The target was an RNA polymerase sigma-70 region 2 domain-containing protein from Sphingomonadales bacteria, and the sequence used may be a single domain of it. Its site was helical, with hydrophobic residues lying among charged and polar ones. The binder was a nanobody, numbered sequentially along its chain rather than by an antibody scheme.

Target sequence: MRADGVTLGRLMAEAQRGDRRAYAQLLQECAGWLKRFYGRRVPPCQIDDLIQETLMSVHGKRATYDPTRPFLPWLAAIARCSPSAPMAQI

Starting nanobody: QVQLVESGGGLAQAGGSLRLSCAASGRTRSLKSMAWFRQPPGKEREFVAAGLRFIDFTYYADSVKGRFTISRDNAKNTVYLQMNSLKPEDTAVYYCAASPLFSLDDEELYDYWGQGTQVTVSS

In silico complex, binder last:
Amino acid sequence: MRADGVTLGRLMAEAQRGDRRAYAQLLQECAGWLKRFYGRRVPPCQIDDLIQETLMSVHGKRATYDPTRPFLPWLAAIARCSPSAPMAQI
Amino acid sequence: QVQLVESGGGLAQAGGSLRLSCAASGRTRSLKSMAWFRQPPGKEREFVAAGLRFIDFTYYADSVKGRFTISRDNAKNTVYLQMNSLKPEDTAVYYCAASPLFSLDDEELYDYWGQGTQVTVSS
Repeated sequence: MRADGVTLGRLMAEAQRGDRRAYAQLLQECAGWLKRFYGRRVPPCQIDDLIQETLMSVHGKRATYDPTRPFLPWLAAIARCSPSAPMAQI
Repeated sequence: QVQLVESGGGLAQAGGSLRLSCAASGRTRSLKSMAWFRQPPGKEREFVAAGLRFIDFTYYADSVKGRFTISRDNAKNTVYLQMNSLKPEDTAVYYCAASPLFSLDDEELYDYWGQGTQVTVSS
């Protein structure tokens, strides 16, 4: 996959500064990354709902991302803490 | 397979208001964005407004910003376009569109389209 953590971090930083097209692109790339992330961890029937929950959390927490820090660890932390993910992993 | 049905078009006076509705049916859970486009008489179809399905995020063409508002009712799988301060230039066929992607104004990214509803604004 060509959307790496540096690119995602740049897109989020641009989105934080008001670039609405960068934010839409960020959400699309995060959805692809999350599909791979959950694909290794949860049954296929749960993946789409988990992606939706995680992207809602990304949206709610978007101002908290520090653009001087790596993006993918920030995204992964949100993905592991999704309300449905602990139940699916059990 | 998604079907979109627009309603609420008609005739308005300049300065008036109309509210368009677009009801989605079928396999709507995959949809991430919905949008309104319009085709004025004799012109190419152009973007009006877009909204993301489950994220509070909207995007508007400059020509309608401040006058039009896109909103949604997720329980009804319906998106709305509230059109205020209408101008004769707003006369067009208005199309609802939907995408499984986080799409904004790029009409090529929208897979599903309604049949359109006519809006006519007289001076």

All structures and binding changes were computed, and none was checked by measurement. Each variant was compared with the parent, the best design up to that point. Edited residues always belong to the binder, and the partners they touch belong to the target.

The first variant, L52I/F54N, changed two CDR2 residues: Leu52 grazed the target's Leu27, and Phe54 packed on Gln52 and Met56. Should both edits be made, recognition was predicted to deteriorate sharply. The nanobody took a different pose, with neither new residue in steady contact. A small, polar asparagine may be a poor cover for methionine, though its effect was not isolated.

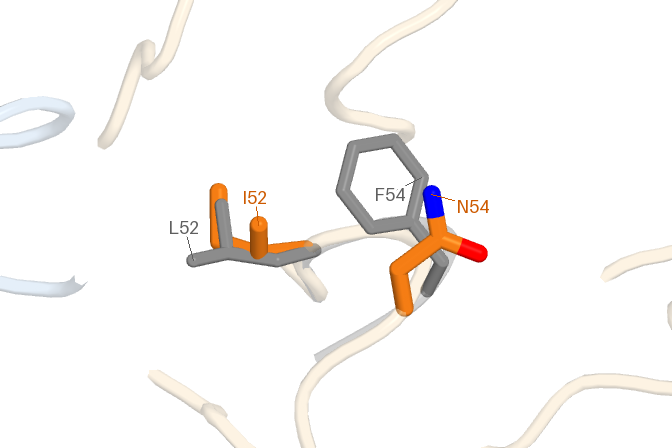
L52I/F54N with the old binder laid onto the new pose; old side chains are gray, new ones orange, and target residues, blue in close-ups, are too distant to appear here. Dashes in these pictures mark polar contacts in a single prediction; the text goes by what most predictions agree on, which may be fewer bonds.

In T58K/F102N, CDR2's Thr58 had a backbone hydrogen bond to Arg20, while CDR3's Phe102 packed on Leu27, Gln28 and Leu55 and had a backbone hydrogen bond to Gln28. The pair likely disfavored complex formation, and strongly. In a new pose, Lys58 bonded through the backbone to Gln52, and Asn102 hydrogen-bonded to Ala24 and Gln28. These bonds apparently could not replace a ring against two leucines.

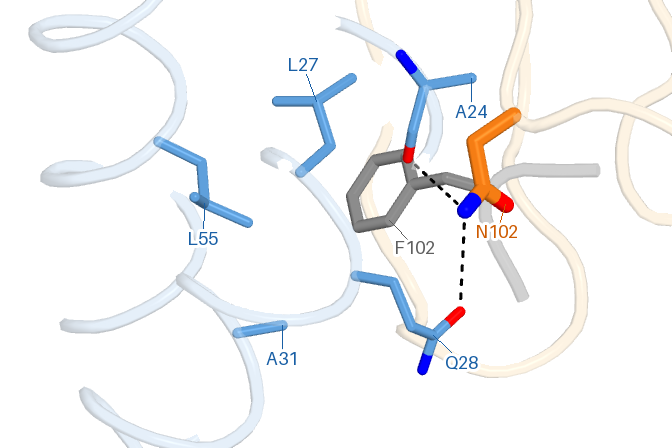
F102N with target Ala24, Leu27, Gln28, Ala31 and Leu55.

R29V/L52A replaced CDR1's Arg29, which formed a salt bridge with Asp49, and the lightly engaged Leu52. On a quick pass, the prediction was weaker binding. Neither new residue held a contact, the pose shifted, and the binder's Ile55 left the target's Leu55. Losing the charge pair was a plausible cause.

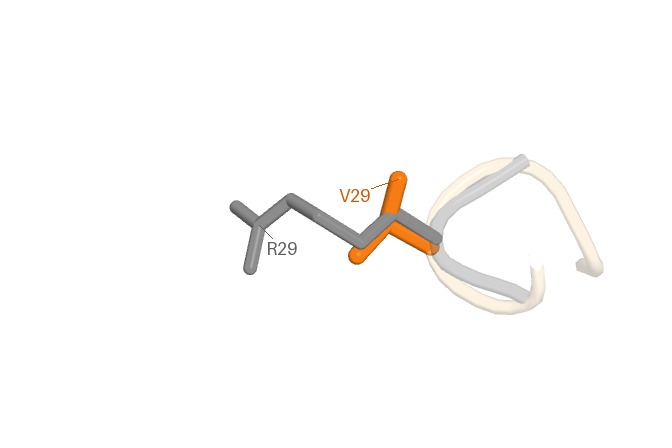
R29V with the old binder laid onto the new pose and no target residue near enough to draw.

I55W/F102Y enlarged Phe102 and CDR2's Ile55, which packed on the target's Leu27, Leu55 and His59. With both made, modelled recognition deteriorated greatly. Tyr102 kept the old contacts, but Trp55 traded Leu27 for Met56, while the binder's Phe54 lost Met56 and its Leu104 lost Arg21. The bulky indole may have crowded its neighbor.

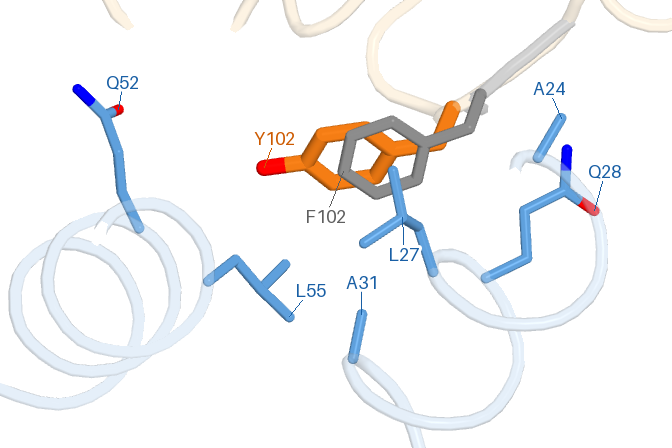
F102Y with target Ala24, Leu27, Gln28, Ala31, Gln52 and Leu55.

F57L/L104I altered CDR2's Phe57, which lay on Arg20 and Tyr23, and CDR3's Leu104, which lay on Arg21 and Ala24. It likely disfavored the complex. Leu57 touched Tyr23 and His59, and Ile104 kept only Ala24. Both had left an arginine, suggesting that the arginines' hydrocarbon stems were useful packing surfaces.

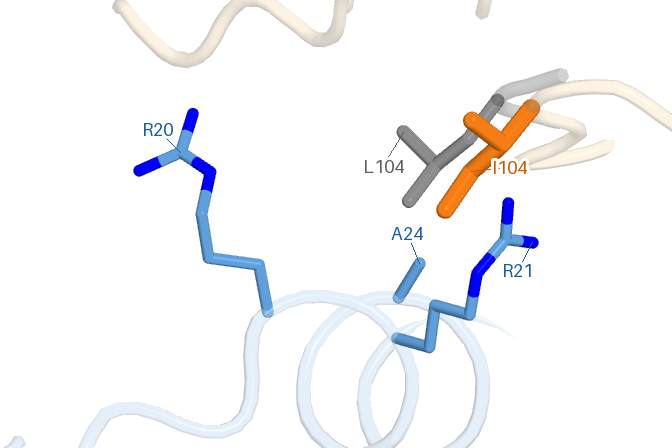
L104I with target Arg20, Arg21 and Ala24.

F57L/F102V removed two rings, one from Arg20 and Tyr23, the other from Leu27, Gln28 and Leu55. At first look, it seemed to hurt predicted binding badly. The pose shifted, Leu57 had no steady partner, and the binder's Ile55 lost both leucines. Val102 touched Ala24, Leu27 and Gln28 but was probably too short to reach Leu55.

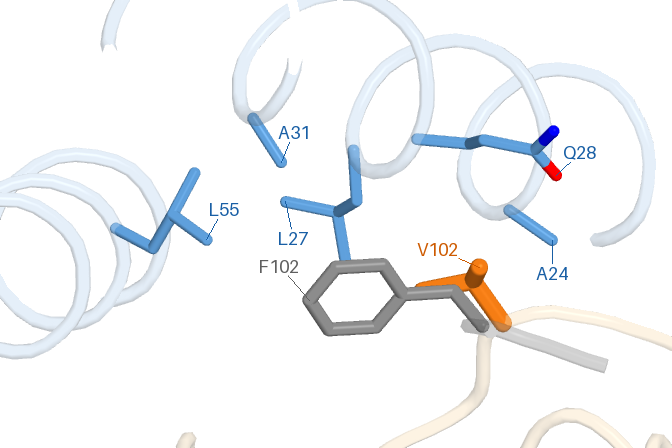
F102V with target Ala24, Leu27, Gln28, Ala31 and Leu55.

K32R/Y59F changed CDR1's Lys32, which had no steady contact, and CDR2's Tyr59, which packed on Arg20. Should both be made, recognition was expected to improve, and this variant became the parent. Arg32 brushed Gln28, Ala31 and Ile51, while Phe59 packed on both Arg20 and Arg21. Dropping the hydroxyl may have suited the arginine stems, but either edit could have brought the gain.

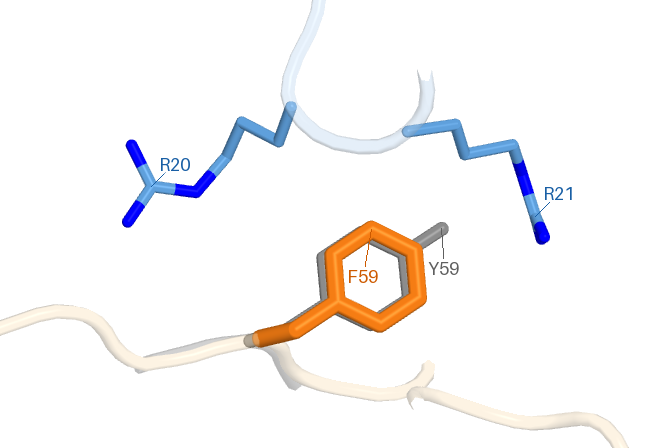
Y59F with target Arg20 and Arg21.

F59Y/F102Y added hydroxyls to Phe59, on the two arginines, and Phe102, on the leucines and Gln28. The pair likely worked against complex formation. Tyr102 preserved its contacts, whereas Tyr59 exchanged packing on Arg21 for a hydrogen bond. An exposed bond competes with water and may have been worth less than the packing.

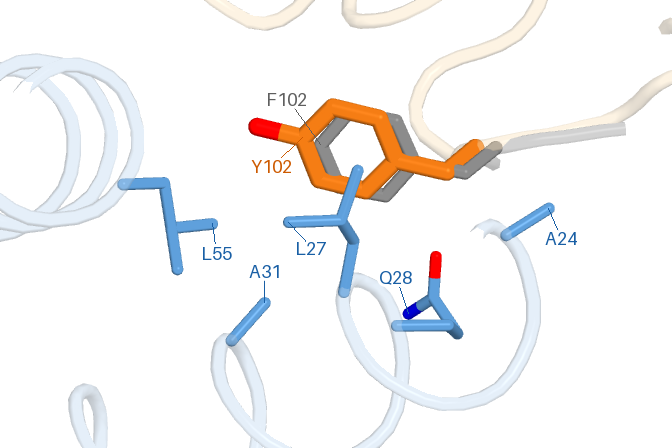
F102Y with target Ala24, Leu27, Gln28, Ala31 and Leu55.

F54K/F102Y paired the same change at Phe102 with replacement of Phe54, which covered Gln52 and Met56. A quick reading of the prediction was that binding suffered. Tyr102 again kept its partners, but Lys54 held only Met56. The binder's Ile55 lost Leu27, although its Arg53 gained a backbone hydrogen bond to Gln52. A flexible, charged chain probably covered this patch less well.

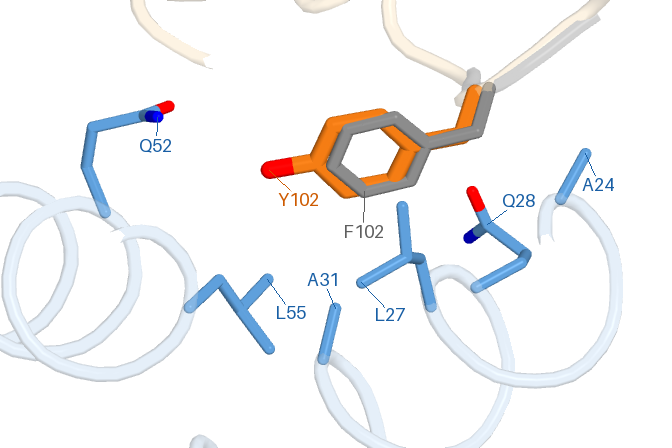
F102Y with target Ala24, Leu27, Gln28, Ala31, Gln52 and Leu55.

F57L was then tried alone, at the ring resting on Arg20 and Tyr23. With this edit, recognition was predicted to continue about unaltered, and the parent stayed. Leu57 kept both partners, so aromaticity seemed unnecessary here. The earlier losses involving F57L thus pointed toward L104I and F102V, though on a different parent.

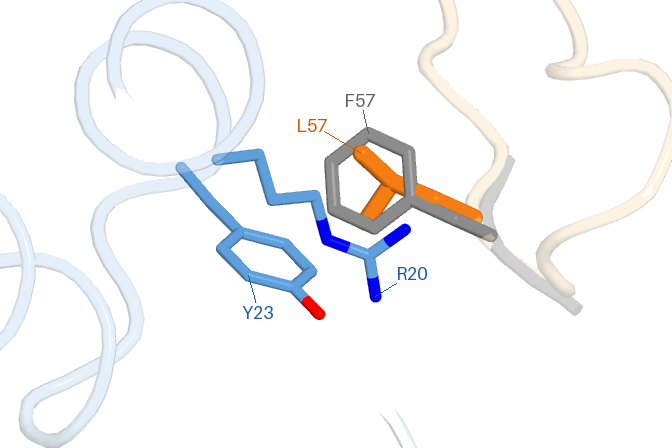
F57L with target Arg20 and Tyr23.

F54Y/F102H put more polar rings in place of Phe54, on Gln52 and Met56, and Phe102, on the leucines and Gln28. It likely disfavored complex formation. Tyr54 kept both partners. His102 gained a second hydrogen bond to Gln28 but packed only on Leu27, again suggesting that polar bonds were a poor trade for hydrophobic coverage.

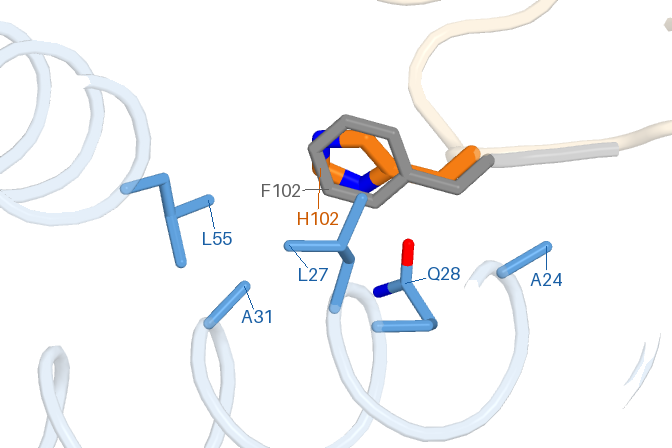
F102H with target Ala24, Leu27, Gln28, Ala31 and Leu55.

I55F/F57V enlarged Ile55, on the leucines and His59, and shrank Phe57, on Arg20 and Tyr23. On a quick pass, it seemed to hurt modelled binding. Both positions kept their partners, Phe55 added Met56, and the binder's Thr58 gained a hydrogen bond to Arg20. However, its Phe54 lost Met56 and its Phe59 lost Arg20. As with tryptophan, a ring at 55 may have displaced its neighbor.

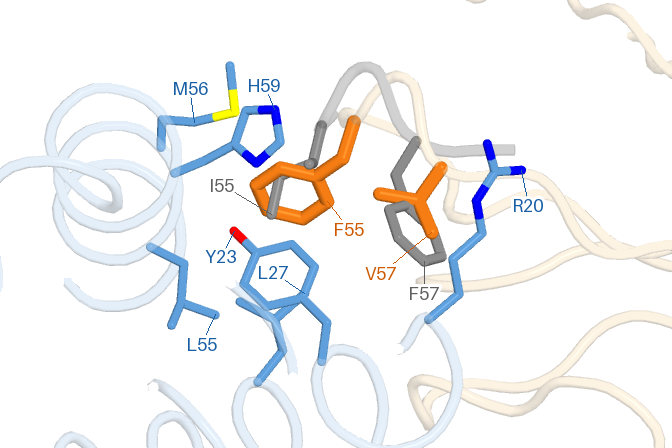
I55F/F57V with target Arg20, Tyr23, Leu27, Leu55, Met56 and His59.

R53V changed a CDR2 arginine that had no steady target contact. Should it be made, recognition was predicted to improve, and it was carried into the parent. Val53 had no steady contact either, so contacts did not explain the gain. A branched residue might have steadied the loop.

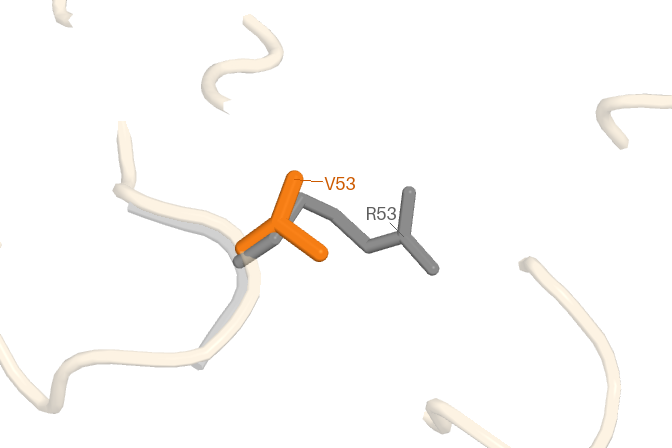
R53V, with no target residue near enough to draw.

R32F/L101V replaced Arg32, which skimmed Gln28, Ala31 and Ile51, and CDR3's Leu101, which packed on Gln28. It likely disfavored the complex by a wide margin. The pose shifted, with Phe32 on Gln52 and Leu55 and Val101 grazing Asp48. Despite some new CDR2 packing, the Arg29 salt bridge was lost, as was the hold of the binder's Phe54 on Leu55 and Ile55 on Leu27. The new ring may have competed for their surface.

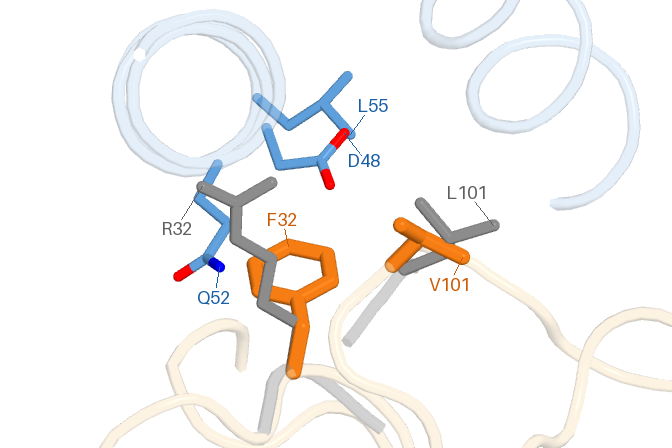
R32F/L101V with target Asp48, Gln52 and Leu55, the old binder laid onto the new pose.

F102L/D105P changed Phe102, on the leucines and Gln28, and CDR3's Asp105, which formed a salt bridge with Arg21. Here the quick verdict was far weaker predicted binding. The variant could not be placed reliably on the target, leaving its contacts unknown. Proline removes the charge and restricts the backbone, either of which could have compounded the loss of the ring.

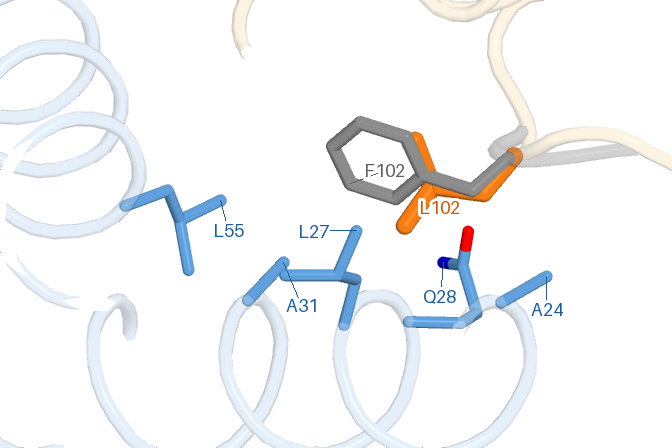
F102L with target Ala24, Leu27, Gln28, Ala31 and Leu55, the variant laid onto the earlier design's pose.

L104H/D105L replaced Leu104, on Arg21 and Ala24, along with the salt-bridging Asp105. Were both made, recognition was expected to deteriorate steeply. Both new residues packed on Arg21, but the bridge, the Ala24 contact and the binder Phe59's packing on Arg21 were gone. That arginine apparently needed an opposite charge as well as cover.

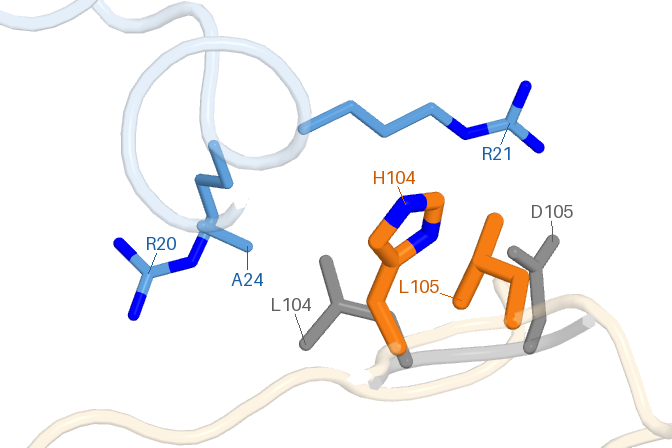
L104H/D105L with target Arg20, Arg21 and Ala24.

F54H/F102L changed Phe54, which in this parent touched Gln52, Leu55 and Met56, and Phe102, on the leucines and Gln28. It likely disfavored complex formation heavily. His54 kept only Met56, and Leu102 kept only Leu27 and the backbone bond to Gln28. The binder's Ile55 and Leu104 also lost contacts. Thinner coverage of the hydrophobic center was the probable cause.

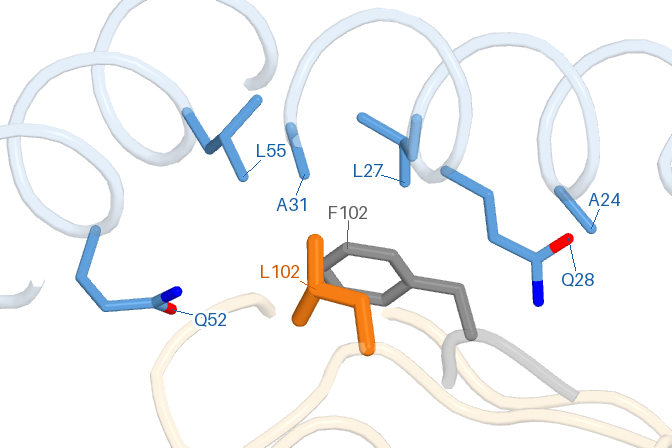
F102L with target Ala24, Leu27, Gln28, Ala31, Gln52 and Leu55.

F102Y/S103T altered Phe102, on the leucines and Gln28, and its neighbor Ser103, which had no steady contact. On a quick pass, it seemed to help predicted binding, and it became the parent. Tyr102 kept every contact and Thr103 made none. Elsewhere, the binder's Phe57 gained His59, its Leu104 moved from Arg21 to Arg20, and its Phe54 left Leu55. Threonine may have adjusted the loop, but neither edit was tested alone. Tyrosine's earlier losses may have come from the accompanying edits.

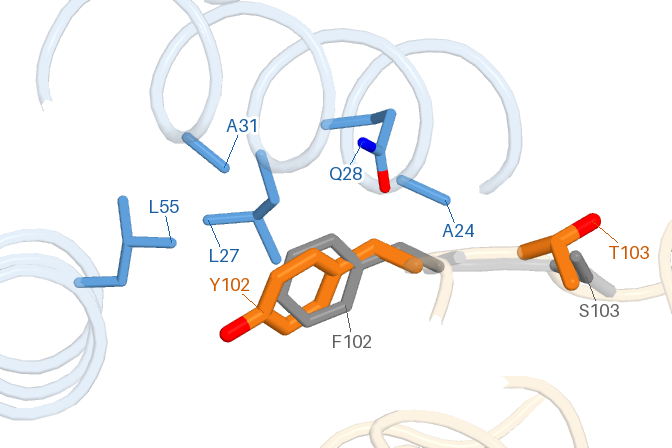
F102Y/S103T with target Ala24, Leu27, Gln28, Ala31 and Leu55.

F54L removed the ring lying on Gln52 and Met56. With it made, modelled recognition continued much as before, and the parent was retained. Leu54 kept both partners, while the binder's Arg32 and Val53 picked up contacts with Gln52. A sizable hydrophobic side chain seemed sufficient here.

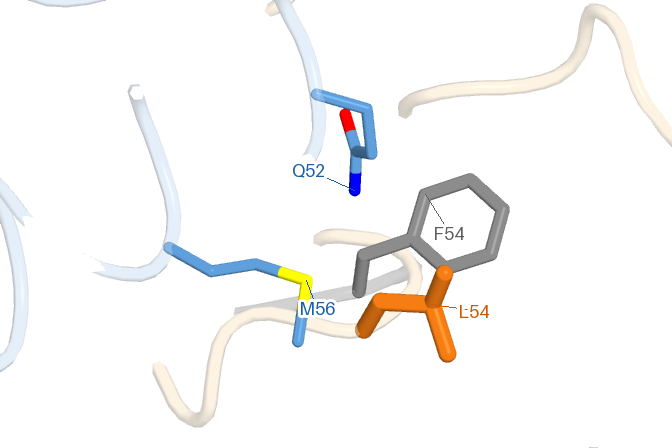
F54L with target Gln52 and Met56.

The best design overall carried K32R/R53V/Y59F/F102Y/S103T. It was predicted to bind far better than the start, with a confidently modelled interface.

Final nanobody: QVQLVESGGGLAQAGGSLRLSCAASGRTRSLRSMAWFRQPPGKEREFVAAGLVFIDFTFYADSVKGRFTISRDNAKNTVYLQMNSLKPEDTAVYYCAASPLYTLDDEELYDYWGQGTQVTVSS

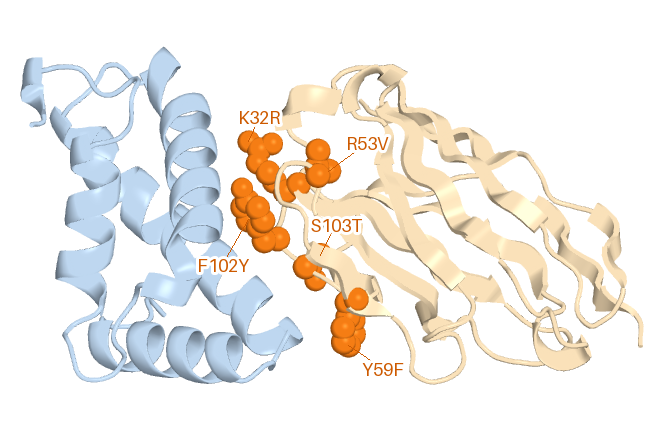
The final complex, with the target pale blue, the binder pale orange, and side chains that differ from the start as orange spheres.

For this target, the predictions favored hydrophobic coverage by CDR2 and CDR3. At the center, they favored phenylalanine or tyrosine at binder position 102, against Leu27, Gln28 and Leu55, with isoleucine at 55 reaching the same leucines, Met56 and His59. Phenylalanine or leucine served at 54, over Gln52 and Met56, and at 57, over Arg20 and Tyr23. Around the target's arginines, the preferred set was Phe59, Leu104 and the salt-bridging Asp105. The binder's Leu101 on Gln28 and the backbone hydrogen bonds from its Asp56 and Thr58 completed the interface, with Arg32, Val53 and Thr103 retained in supporting positions.

The predictions argued against smaller or strongly polar residues at 102, strongly polar ones at 54, rings at 32 or 55, and removal of the charge at 105. Most of these warnings rested on paired edits, so they were firmer for the combinations than for any single residue.